Engineer: The target is a bacterial DUF6915 family protein: MHTFKHAVSSAKRFGGNPQDYQEIHNWFDASKEFFADFRHRALRHHSQGIFEAERIFGITIINSEGKDVPVRYIGEQHVREDCGGFIPTVSDWLRHIRREHWMSKGYEL

The starting antibody Fv, numbered sequentially along each chain, is: VH: EVQLQESGTELVKPGASVKISCKASGYTFTKDLVHWVKQRPEQGLEWIGYIRRDTGTTKYNEKFKVKATLTADQSSSTAYMQLNSLTSEDSAVYFCKRDVLGQNNKRYWGQGTTLTVSS VL: DIELTQSPSSLSASLGGKVTITCKASQDIKNWLGWYQHKPGKGPRLLIHYAELSAPGIPSRFRGSGSGRDYSFSISNLEGGDIATYYCLQTENGGTFGGGTKLEIK

Analyst: Every structure and outcome here is a model's prediction, and none comes from an experiment.

Engineer: The first round changes heavy-chain leucine 33 to aspartate, in CDR-H1. How does it fare?

Analyst: It ranks far worse than the starting design. Leu33 rests against target Glu65, and with aspartate there the antibody can no longer be placed on the target with confidence. Repulsion between two carboxylates is plausible, as is the loss of leucine's packing, but there are no dependable new contacts to settle it.

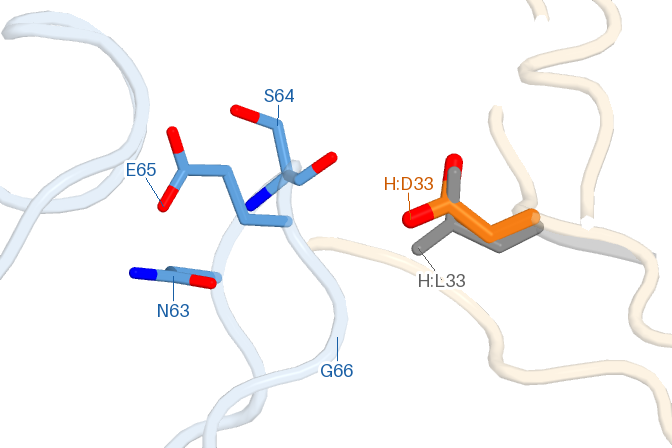
Heavy-chain leucine 33 to aspartate is laid onto the earlier design's pose, with the old side chain gray, the new one orange, and target Asn63, Ser64, Glu65 and Gly66 blue. Here and below, any dashes link polar atoms that lie close in one sampled model; a bond that most other predictions lack is treated as absent in the text.

Engineer: What about heavy-chain lysine 106 to arginine in CDR-H3, together with light-chain leucine 53 to threonine in CDR-L2?

Analyst: The pair ranks worse and is dropped. Heavy-chain residue 106 only grazes target Ile62 in either form. Light-chain Leu53 packs against target Pro70, whereas the smaller, more polar threonine just brushes Ile59 and Pro70. A hydrogen bond also appears between light-chain Glu52 and target Tyr73. Thinner hydrophobic cover over the proline may be the cost, though neither edit is tested alone.

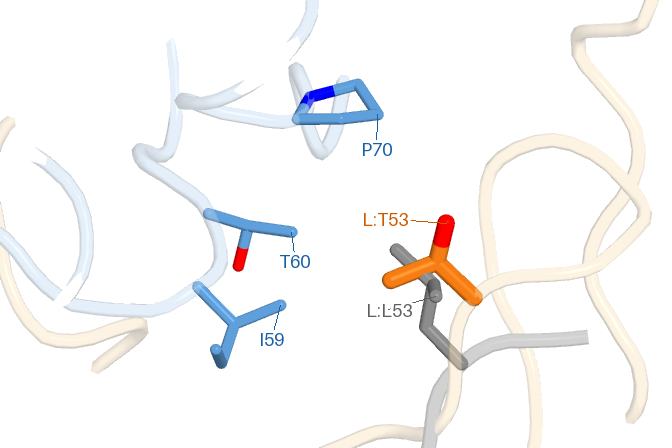
Light-chain leucine 53 to threonine is shown beside target Ile59, Thr60 and Pro70.

Engineer: Also in CDR-L2, how does light-chain tyrosine 50 to tryptophan do?

Analyst: It ranks worse, so tyrosine stays. Both rings lie against target Pro70 and Tyr73, so the contacts don't explain the drop. The bulkier indole may fit that surface less comfortably.

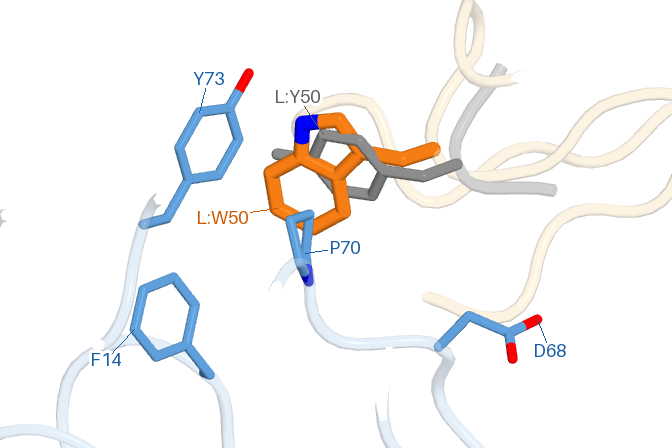
Light-chain tyrosine 50 to tryptophan appears with target Phe14, Asp68, Pro70 and Tyr73.

Engineer: And heavy-chain asparagine 105 to threonine, in CDR-H3?

Analyst: That ranks worse than the current lead, which is still the starting design. Asn105 hydrogen-bonds to target Thr60 and packs against both Thr60 and Ile62. Threonine keeps the bond and the Ile62 contact but gives up the packing on Thr60. The longer amide probably follows this target strand more closely than a short, branched side chain can.

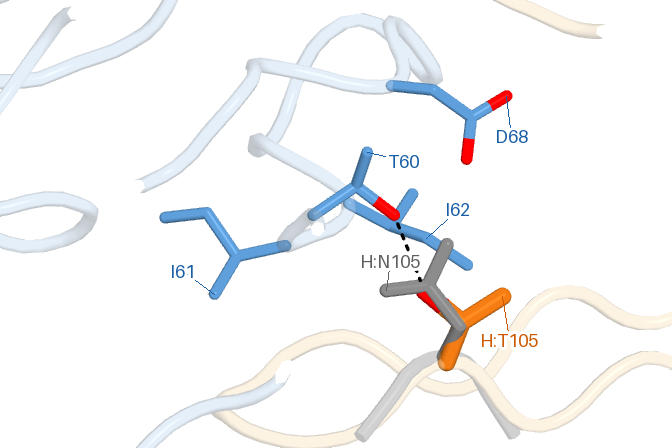
Heavy-chain asparagine 105 to threonine is drawn with target Thr60, Ile61, Ile62 and Asp68.

Engineer: What happens with heavy-chain leucine 33 to valine?

Analyst: The design ranks far worse. Where leucine meets target Glu65, valine leaves no reliable pose to inspect. Valine is uncharged, so repulsion cannot account for both results at this position. Valine and aspartate each lack leucine's nonpolar reach, which may matter for touching the target or for supporting the antibody's own loops.

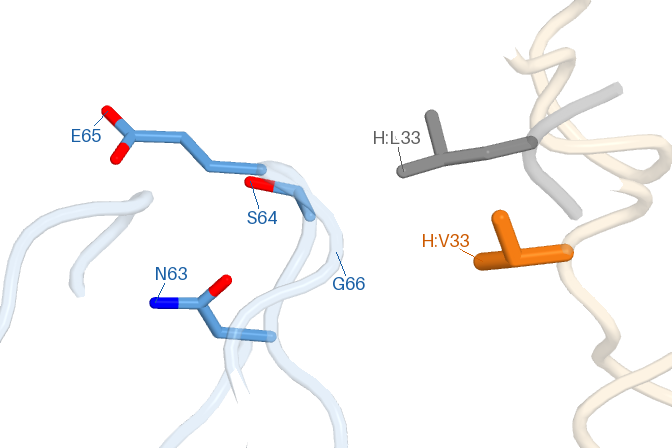
Heavy-chain leucine 33 to valine is shown near target Asn63, Ser64, Glu65 and Gly66.

Engineer: This round takes heavy-chain phenylalanine 29 to serine, in CDR-H1. What is the result?

Analyst: The ranking is essentially unchanged, and the edit is not kept. Neither residue has a lasting contact with the target, which may be why so large a chemical change counts for so little.

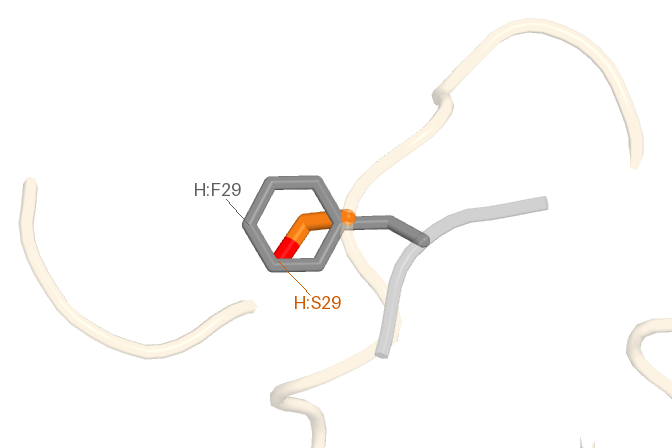
Heavy-chain phenylalanine 29 to serine is shown with no target residue close enough to draw.

Engineer: How about heavy-chain asparagine 104 to aspartate, in CDR-H3?

Analyst: It comes out about level, so the current lead stands. Asn104 makes a backbone-to-backbone hydrogen bond with target Phe57. Aspartate instead hydrogen-bonds to target Thr60 and sits against it, which looks like an even trade.

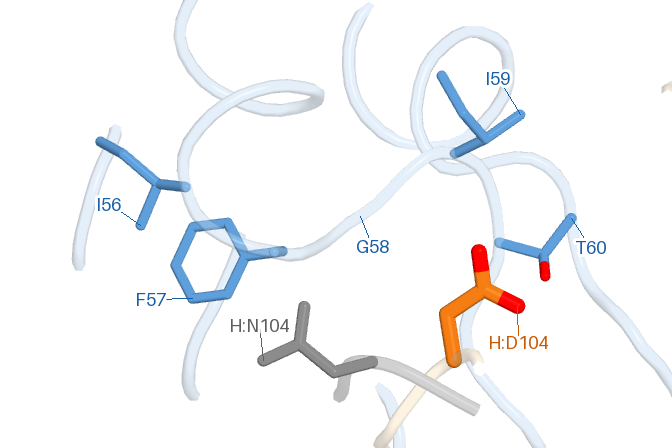
Heavy-chain asparagine 104 to aspartate appears alongside target Ile56 through Thr60.

Engineer: In CDR-L3, what does light-chain threonine 91 to isoleucine do?

Analyst: It ranks worse and is set aside. Threonine scarcely reaches target Lys67, while isoleucine packs against it, so the added contact brings no benefit. One possibility is that a larger nonpolar group suits the surroundings of this charged lysine poorly.

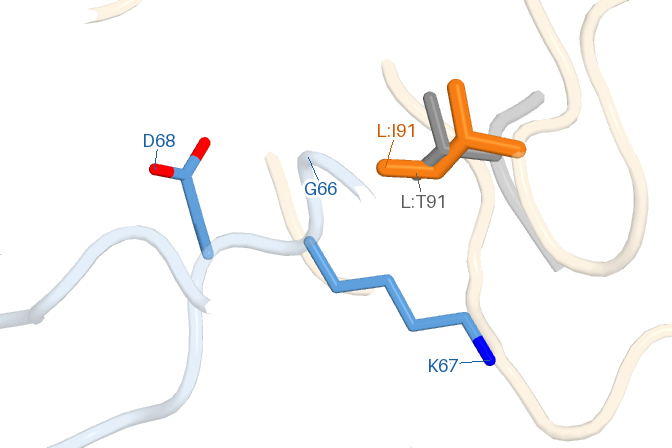
Light-chain threonine 91 to isoleucine is drawn with target Gly66, Lys67 and Asp68.

Engineer: And heavy-chain glutamine 103 to asparagine, in CDR-H3?

Analyst: There is no real change in rank, and glutamine stays. Gln103 leans on target Phe57, while the shorter asparagine holds no consistent contact. Elsewhere, light-chain Trp32 picks up target Pro70. Either the Phe57 contact is worth little or the new one offsets its loss.

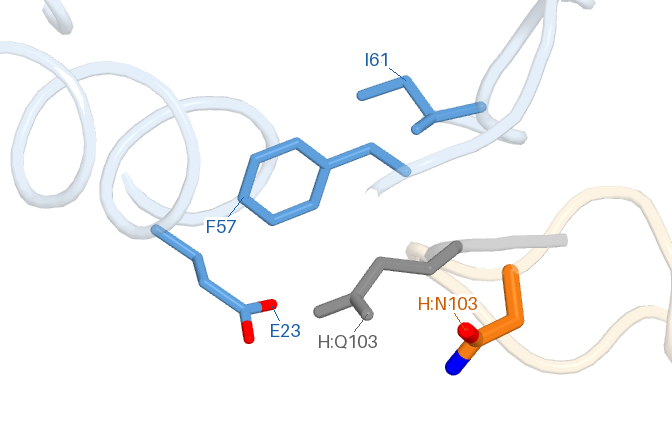
Heavy-chain glutamine 103 to asparagine is shown with target Glu23, Phe57 and Ile61.

Engineer: Suppose heavy-chain glutamine 103 to asparagine comes with light-chain tryptophan 32 to isoleucine, in CDR-L1?

Analyst: Together they rank worse, and neither is kept. Light-chain Trp32 spans target Phe14, Lys67 and Val69, but isoleucine reaches only Lys67. Heavy-chain Asn103 this time retains the contact with target Phe57 and hydrogen-bonds to Glu23. Heavy-chain Leu33 slides from target Glu65 to Gly66, heavy-chain Asn104 bonds to the backbone of target Gly58, and light-chain Tyr50 gains target Asp68. Since the heavy-chain edit alone is neutral, isoleucine is the likelier cause, though too much shifts to blame a single contact.

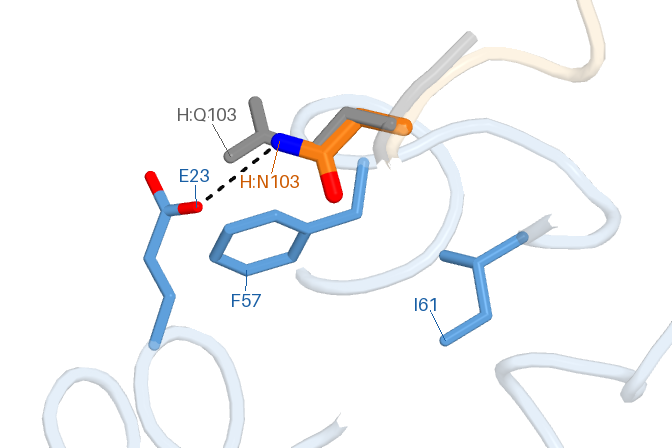
Heavy-chain glutamine 103 to asparagine is shown in the paired variant, near target Glu23, Phe57 and Ile61.

Engineer: What about light-chain tyrosine 50 to arginine?

Analyst: Arginine ranks worse. It keeps tyrosine's contact with target Tyr73 but loses Pro70. Aromatic rings often stack well on proline, and taken with the tryptophan result, this suggests that the site favors a ring of tyrosine's size.

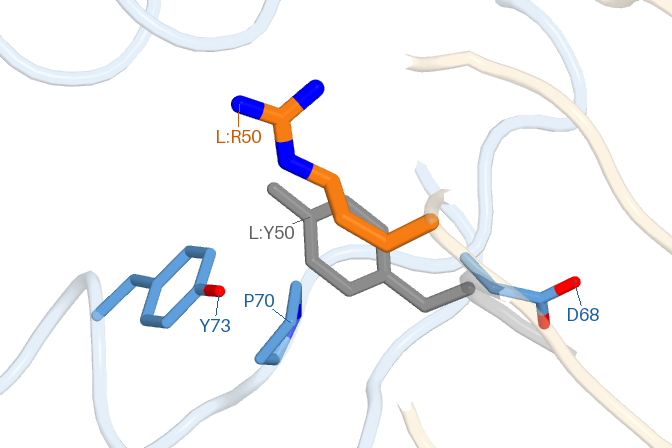
Light-chain tyrosine 50 to arginine appears beside target Asp68, Pro70 and Tyr73.

Engineer: This round pairs heavy-chain leucine 101 to isoleucine in CDR-H3 with light-chain serine 54 to leucine in CDR-L2. How does it do?

Analyst: It ranks better and becomes the current lead, carrying both edits forward. Heavy-chain Leu101 packs against target Ile62 and Ser64, while isoleucine contacts Asn63 and Ser64. Light-chain residue 54 has no stable target contact in either form, and light-chain Glu92 loses its salt bridge to target Lys67. Isoleucine branches nearer the backbone and favors extended conformations, which could help its neighbor Gly102 pair with the backbone of target Ile62. Light-chain Leu54 could also act indirectly, so the credit belongs to the pair.

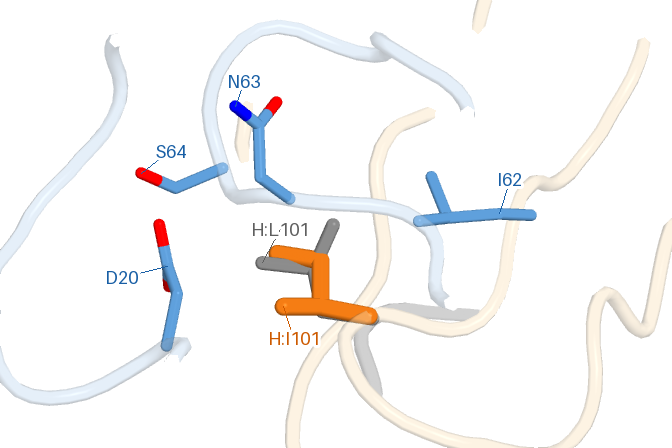
Heavy-chain leucine 101 to isoleucine is drawn with target Asp20, Ile62, Asn63 and Ser64.

Engineer: What comes of light-chain tryptophan 32 to aspartate, plus light-chain histidine 49 to leucine in the framework?

Analyst: The result is roughly a tie with the current lead, so neither edit is adopted. Asp32 gives up tryptophan's broad packing and only skims target Lys67 and Asp68. Leu49 still lies against target Thr60 and Asp68, but lacks the hydrogen bond that histidine makes to Thr60 in the current lead. Light-chain Glu92 regains its salt bridge, and heavy-chain Arg107 gains target Ile62, while heavy-chain Leu33 and Asn105 lose packing on target Ser64 and Ile62, respectively. Gains and losses may cancel. In this combination, at least, light-chain position 32 can do without a large ring.

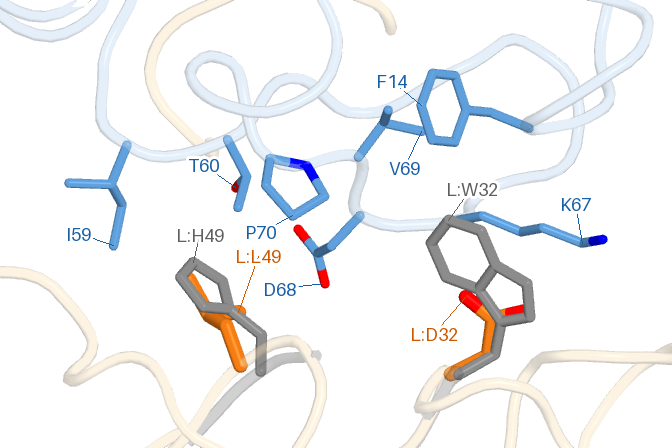
Light-chain tryptophan 32 to aspartate and histidine 49 to leucine appear with target residues including Phe14, Thr60, Lys67 and Asp68.

Engineer: And light-chain tryptophan 32 to tyrosine, on its own?

Analyst: Tyrosine ranks better and joins the current lead. It gives up tryptophan's packing on target Phe14 and Val69, keeps Lys67, and hydrogen-bonds to the Phe14 backbone. The salt bridge from light-chain Glu92 to target Lys67 also returns. A smaller ring with a polar tip may cover the lysine's hydrocarbon stem while leaving room for that pairing. The gain belongs to this edit, but which contact delivers it is uncertain.

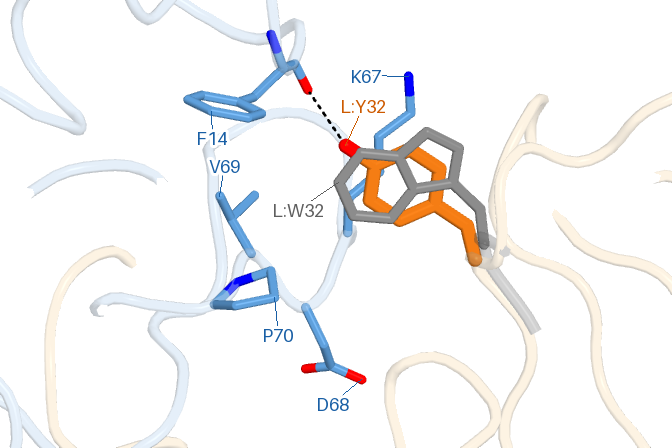
Light-chain tryptophan 32 to tyrosine is shown with target Phe14 and Lys67 through Pro70.

Engineer: How does heavy-chain arginine 52 to asparagine fare, in CDR-H2?

Analyst: It ranks about the same and is left out. Arginine lightly touches target Asn17 and Ser64, and asparagine grazes only Ser64. Heavy-chain Asn104 gains packing on target Phe57, while light-chain Tyr32 loses its bond to the target Phe14 backbone. That loss carries no evident penalty, which suggests the bond is not the whole of tyrosine's advantage.

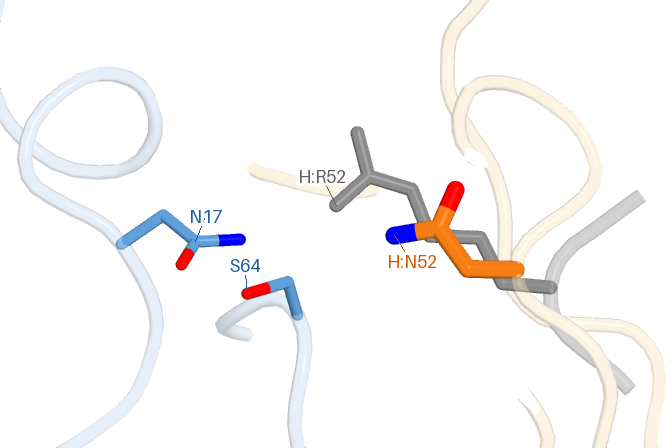
Heavy-chain arginine 52 to asparagine is drawn beside target Asn17 and Ser64.

Engineer: Which design is best overall?

Analyst: The one combining heavy-chain leucine 101 to isoleucine, light-chain serine 54 to leucine and light-chain tryptophan 32 to tyrosine. It ranks far better than the start, and its interface is predicted with confidence.

Its sequence is: VH: EVQLQESGTELVKPGASVKISCKASGYTFTKDLVHWVKQRPEQGLEWIGYIRRDTGTTKYNEKFKVKATLTADQSSSTAYMQLNSLTSEDSAVYFCKRDVIGQNNKRYWGQGTTLTVSS VL: DIELTQSPSSLSASLGGKVTITCKASQDIKNYLGWYQHKPGKGPRLLIHYAELLAPGIPSRFRGSGSGRDYSFSISNLEGGDIATYYCLQTENGGTFGGGTKLEIK

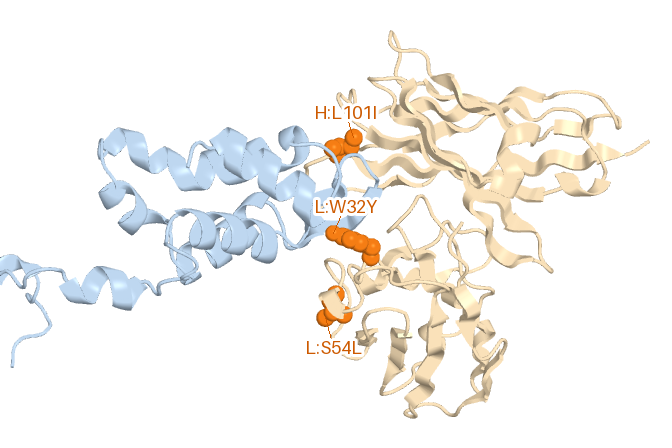
The whole final complex shows the target in pale blue and the binder in pale orange, with side chains that differ from the start as orange spheres.

Engineer: So what does this target want from a binder?

Analyst: The predictions favor a CDR-H3 that lies along the target strand from Thr60 to Asn63. Heavy-chain Gly102 pairs with the backbone of target Ile62, and heavy-chain Asp99, Asn105 and Arg107 pack around that residue. Asn105 also hydrogen-bonds to target Thr60 and Asp68, and Arg107 supplies a positive charge for Asp68. Hydrophobic heavy-chain Ile101 covers target Asn63 and Ser64, though its benefit is seen only together with light-chain Leu54. Heavy-chain Leu33, against target Glu65, is the most sensitive position tried.

On the light chain, they favor Tyr32 and negatively charged Glu92 around target Lys67, Tyr50 over target Pro70 and Tyr73, and nonpolar Leu53 by target Ile59 and Pro70. Light-chain His49 adds contacts with target Thr60 and Asp68.

They disfavor aspartate or valine at heavy-chain 33 most strongly. They also count against threonine at heavy-chain 105, tryptophan or arginine at light-chain 50, and isoleucine at light-chain 91 and probably 32. Heavy-chain 29, 52, 103 and 104 tolerate the single edits tried without gaining from them. At this site, a side chain's shape appears to matter more than added bulk.